Scientist: A leucine on a strand of the target, dihydrofolate reductase from Pediococcus, lies at the heart of the site where this 80-residue minibinder is modelled.

The target sequence is: MLAFIWAESKNGIIGNQNTIPWRIPDDTSYFKKITTGHTVIMGRKTFESFGAKPLPNRLNVILTRQKTLKETKNLKVSHSVSDLLKTYNSTTELVFVIGGKQIYQQFYPYVKRLYRTYIDQNFSGDTHMIPIDYSEWQLIKTVLGHGPKTNPIAHTFEVYERINTDSANE

The starting binder is: DDDDLEEALRYIELLFFEKDGQRYARVSRRKLSEIARKKGYRNAYALMLSLIRYVNEKYGQDYRVIAMEMEGEDYIVTLA

A model of the two together, with the target as the first chain:
């Protein structure tokens, strides 16, 4: 099952100049907790933002047109959304798409779960999350986030499931 | 829209309970959907997010919503 995981500001920012414009250790820990033991799918720019090293304890799949990226035990390369859909779209296990924006856009028709960190503050940035029509999504969980006592940034962890229109006769 | 949110809180009839020293409230998703439709929210989820924010802003000294999970036909809200 494909899922998205991301953090966005009140004004929809997810990045600035290939970096994250905020520092929220609680969100970093949440991301690790949720994705550890799962496959993560990302674009090349997102991979490079992690220092071009695979995130530990996860199978890292890089979706790129480049054919020179070397594979390792925990680092795989794909050149095609359709190949990744064949492999991961119908699994029972969660597979996380972790960005960037163009990768979210390509997988959005197939994603069934959203893990959104909502940051209740505006930030300057050059990258916004793709438009999401939340009327198509069921909120299944929220958790109020915690920050450092000094200069806390208010945030909430949200989990949504896509409303299945084909199962209207439950 | 604070008046709409107060009306929604009265309509959904929060059922408070405690388990292992932790406070909870049960929210009927059916009642939430009914008032959401009446008040012009897209769905129960949009209203529920608005209610969580509203409660934490207006009543946060008395109780705060710190978590929520869907359980069957209800939302179970964790209170601090």

How does the binder meet that leucine?

Colleague: Binder Y45 and L49 on helix 3 and M68 on strand 3 gather around it, at target position 139. Strand 3 also pairs with the target, making backbone hydrogen bonds to its I140, T142 and L144. All structures and binding outcomes here are computed, not measured, and reflect a prediction model's judgment of the interface.

Scientist: Each trial alters the incumbent, the best design so far. What does the binder mutation N43D do?

Colleague: N43, in a loop, only grazes target Y134 and S135. The mutation brings a large predicted loss, and the binder can no longer be placed reliably. Aspartate adds a charge and removes a hydrogen bond donor, either of which may matter here.

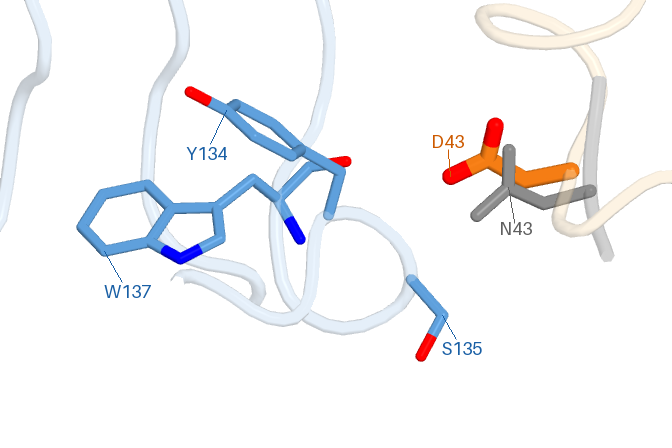
N43D laid onto the earlier pose, with the old side chain gray, the new one orange, and target Y134, S135 and W137 blue. In every panel, a dashed line is a polar contact in that particular model; the text counts only contacts that most of the models share.

Scientist: What about M70L, on strand 3?

Colleague: M70 rests against target Q138 and I140 and pairs with the I140 backbone. The variant is a poorer predicted binder, with an uncertain position on the target. Branched leucine may fit these surroundings less easily than flexible methionine.

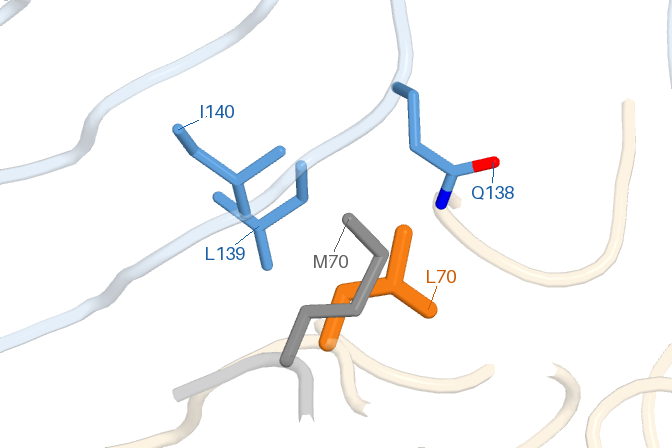
M70L beside target Q138, L139 and I140.

Scientist: And reversing a charge with E13R?

Colleague: E13 is a loop residue with no lasting target contact. Predicted binding is about the same. Arginine finds no steady partner either, which probably explains why, and the starting design remains the incumbent.

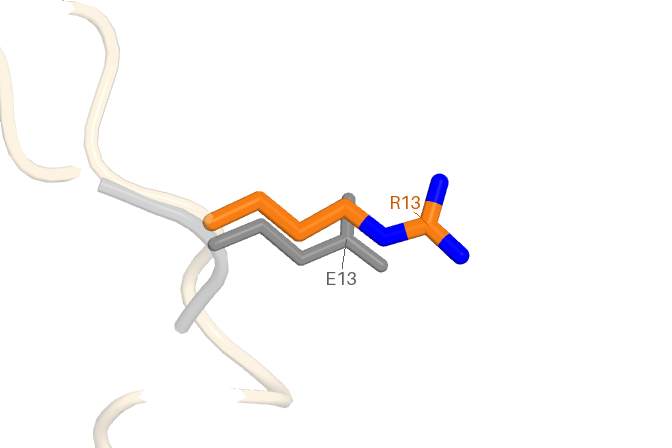
E13R, with no target residue near enough to draw.

Scientist: Suppose L49M, M68L and M70L come together.

Colleague: L49 and M68 both touch target L139, M68 pairs with the target backbone at T142, and M70 lies against Q138 and I140. This is a predicted gain, and the new incumbent. The binder shifts so that M49 and L68 meet target T142, while L70 keeps the methionine's contacts. Binder Y45 now hydrogen bonds to T142 and I52 reaches target L144, though binder Y75 loses its bond to the L139 backbone. Since M70L alone is unfavorable, its effect may depend on its neighbors, but no single mutation can take the credit.

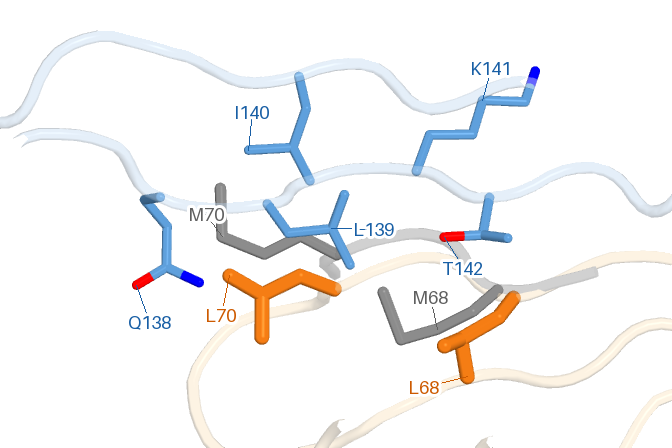
M68L and M70L along target Q138, L139, I140, K141 and T142.

Scientist: How do A67S, E69R and L70E fare, all on strand 3?

Colleague: A67 touches target V143, E69 touches K141, and L70 touches Q138 and I140. Together the mutations make a much poorer predicted binder, with no dependable placement. Arginine near K141 could be repelled, and glutamate may suit nonpolar I140 badly, but the effects cannot be separated.

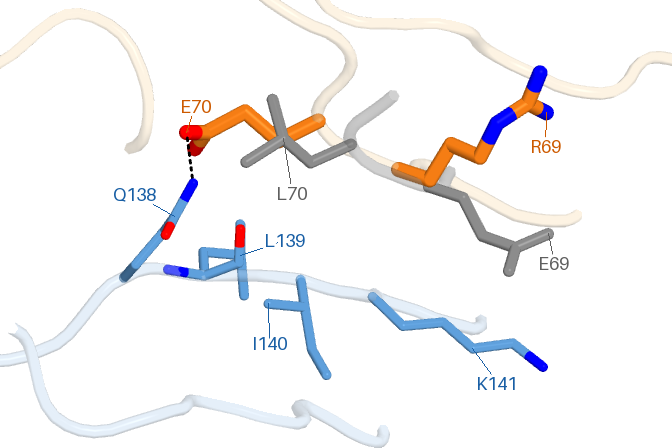
L70E and E69R with target Q138, L139, I140 and K141.

Scientist: What happens with L32I, in helix 2?

Colleague: L32 has no regular contact with the target. The result is a predicted loss. Isoleucine has none either, yet binder L68 stops packing against target T142. An indirect effect through the binder's fold is possible, though the contacts do not establish a cause.

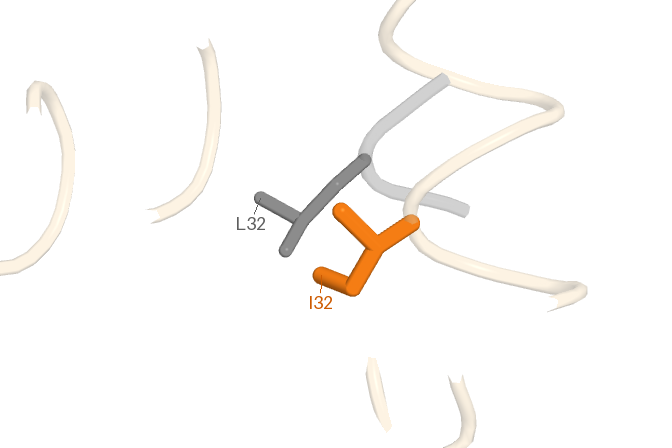
L32I, with no target residue within drawing range.

Scientist: What does Y45D do on helix 3?

Colleague: Y45 leans on target L139 and hydrogen bonds to T142. Predicted binding is essentially unchanged, so the incumbent stays. In a shifted pose, aspartate touches L139 and bonds to its backbone and to target Q138. Binder R42 meets target S135 and M49 meets L139 and E158, while binder I52 loses its packing on L144, and L68 on T142. The new and lost contacts seem to cancel.

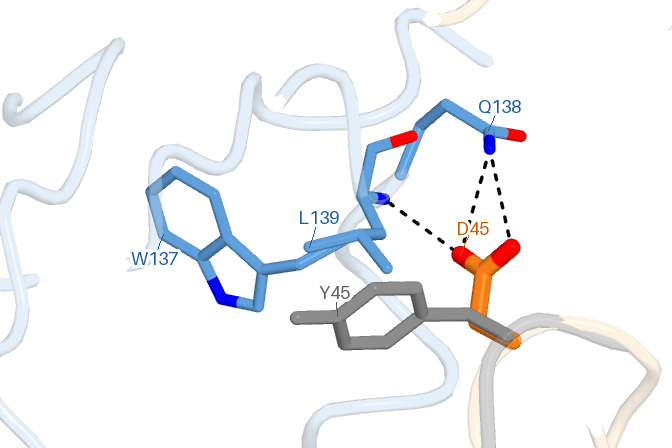
Y45D near target W137, Q138 and L139, with the old binder laid onto the new pose.

Scientist: And Y45F?

Colleague: This keeps the ring that touches target L139 and removes the hydroxyl from the residue that bonds to T142. A large predicted loss follows, and no trustworthy pose emerges. Perhaps the bulky ring is tolerated only when a hydrogen bond compensates for it.

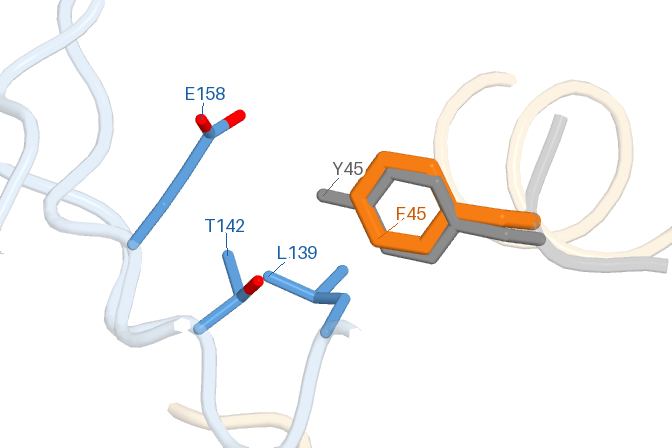
Y45F among target L139, T142 and E158.

Scientist: What about Y45G?

Colleague: The whole side chain that meets target L139 and T142 goes. The variant is a much better predicted binder and becomes the incumbent. Glycine only brushes L139, but the binder resettles: its N43 bonds to the target Y134 backbone, and M49 lies against L139 and E158. Binder I52, A67 and L68 lose their packing on target L144, V143 and T142, respectively. Removing bulk probably lets helix 3 sit more favorably. Aspartate allows a partly similar shift, but may pay for bringing a charge into the interface.

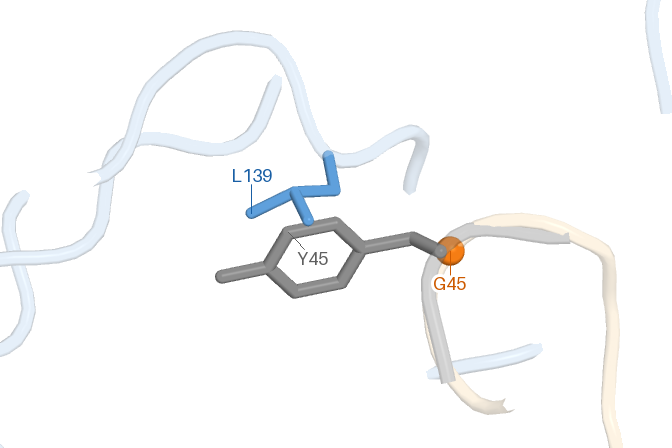
Y45G beside target L139, with the old binder laid onto the new pose.

Scientist: How does the combination of G45W, I52F and L70N do?

Colleague: On helix 3, G45 and I52 lightly touch target L139 and T142, respectively, while L70 sits against Q138 and I140. The predicted loss is large, leaving the binding arrangement unresolved. Two big rings could crowd the helix, and asparagine gives up nonpolar surface, but this trial cannot apportion the blame.

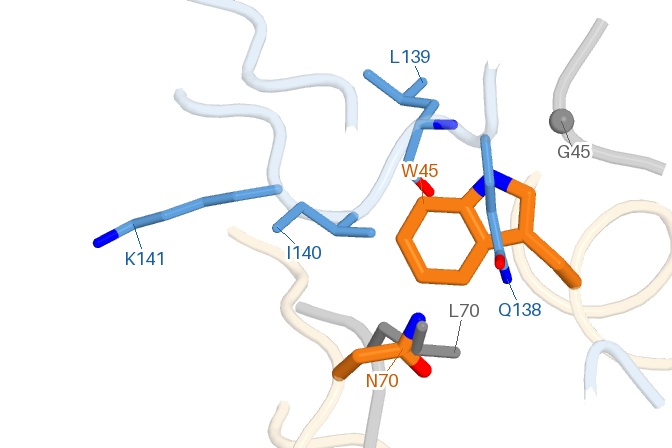
L70N and G45W with target Q138, L139, I140 and K141.

Scientist: And R29K, R42Q and L68F together?

Colleague: R29 on helix 2 hydrogen bonds to target Q138. Loop residue R42 forms a salt bridge with target D133 and touches S135. L68 contacts target L139 and K141 and bonds to T142. This is a far poorer predicted binder. Lysine keeps the Q138 bond, but glutamine only skims D133, Y134 and S135. Phenylalanine meets L139 and T142 and keeps the backbone pairing. Binder A67 and E69 gain contact with target V143 and K141, while M49 leaves E158. The missing salt bridge or the larger ring could be responsible.

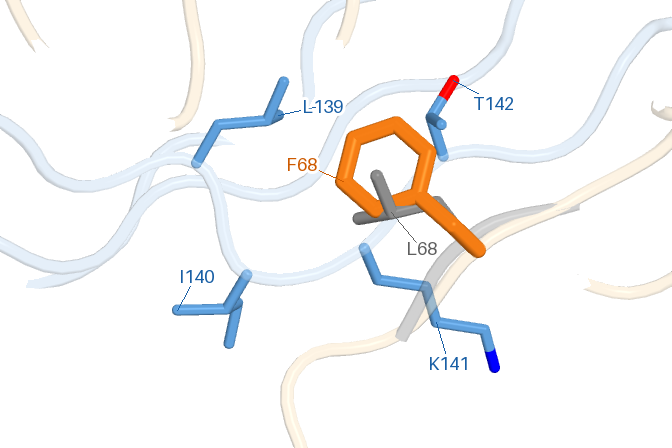
L68F against target L139, I140, K141 and T142.

Scientist: What does L70F do by itself?

Colleague: L70 nestles against target Q138 and I140 and pairs with the I140 backbone. The mutation causes a large predicted loss. Phenylalanine retains all those contacts, and binder E69 gains one with target K141, so the contacts do not explain the result.

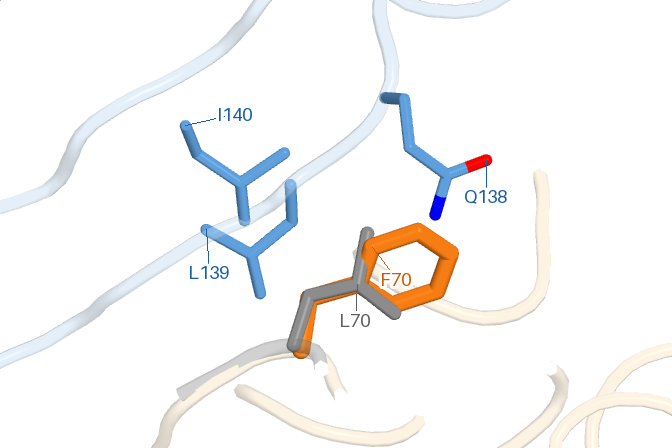
L70F next to target Q138, L139 and I140.

Scientist: What about R64W, also on strand 3?

Colleague: R64 just reaches target L144. Predicted binding holds about level, and the mutation is not kept. Tryptophan does settle against L144, which suggests that extra contact at this edge is worth little.

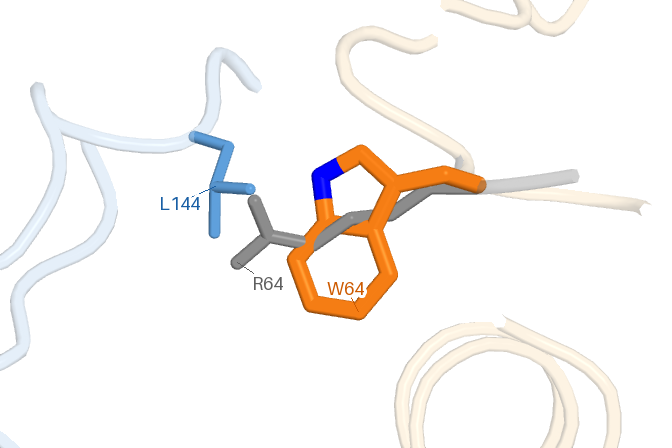
R64W beside target L144.

Scientist: How does R29L fare?

Colleague: R29 donates a hydrogen bond to target Q138. Leucine gives a predicted gain and is carried forward. It scarcely contacts Q138, but binder Y75, on strand 4, now bonds to that residue. Removing arginine may free Q138 for a better placed partner.

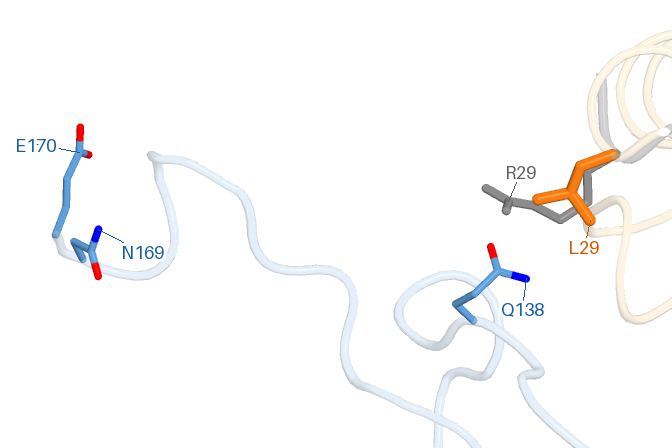
R29L with target Q138, N169 and E170.

Scientist: And M49I, on helix 3?

Colleague: M49 spans target L139 and E158. The variant is a better predicted binder and takes over as incumbent. Isoleucine keeps L139 and gives up E158, while binder R53 comes to rest on target Y118. A shorter, more rigid nonpolar side chain may seat the helix better.

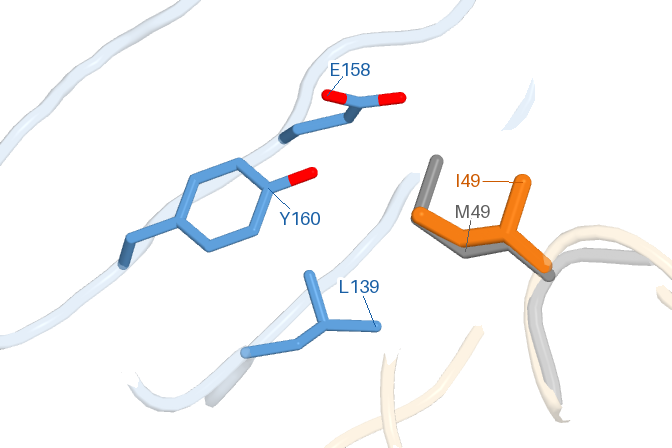
M49I near target L139, E158 and Y160.

Scientist: What does N43Q do in the loop?

Colleague: N43 hydrogen bonds to the target Y134 backbone. Lengthening it produces a predicted loss. Glutamine keeps the bond, but binder R42 loses its packing against Y134, so the extra carbon may displace the loop.

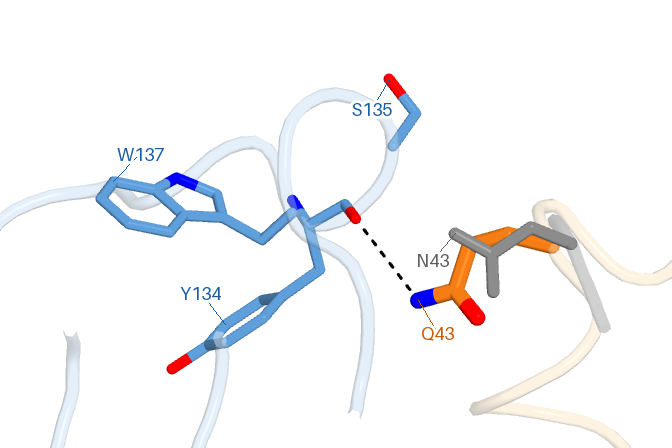
N43Q beside target Y134, S135 and W137.

Scientist: Which design comes out best overall?

Colleague: The incumbent from the M49I trial, which differs from the start by R29L, Y45G, L49I, M68L and M70L. It is a far better predicted binder than the starting design, and its interface is modelled with confidence.

Its sequence is: DDDDLEEALRYIELLFFEKDGQRYARVSLRKLSEIARKKGYRNAGALMISLIRYVNEKYGQDYRVIALELEGEDYIVTLA

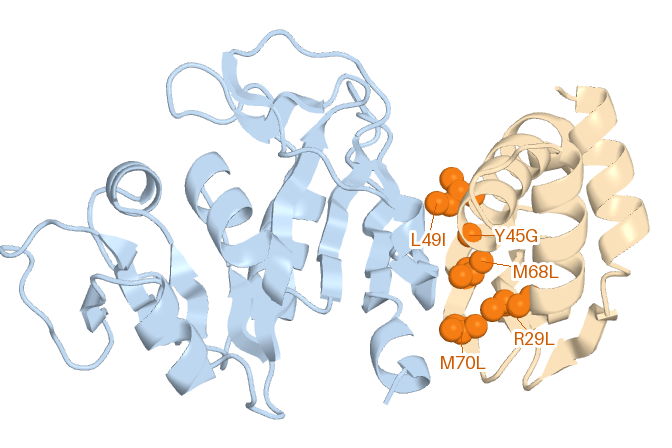
The whole final complex, with the target pale blue, the binder pale orange, and side chains that differ from the start as orange spheres.

Scientist: So what does this target want from a binder?

Colleague: The predictions favor a paired strand, with binder I66, L68 and L70 making backbone hydrogen bonds to target L144, T142 and I140. They favor medium-sized nonpolar side chains at binder positions 49 and 68 around target L139, and at 70 against Q138 and I140, although leucine there is supported only in combination. Glycine at binder 45 appears to make room, and leucine at 29 seems to let binder Y75 bond to Q138 as well as the L139 backbone.

On the flanks, binder R53 rests on target Y118, R42 lies against target Y134 and S135, and the short, neutral amide of N43 bonds to the Y134 backbone. The predictions disfavor phenylalanine at binder 45 or 70, aspartate or glutamine at 43, and isoleucine at 32. Polar residues at 70 also look unpromising, though they appear only alongside other mutations.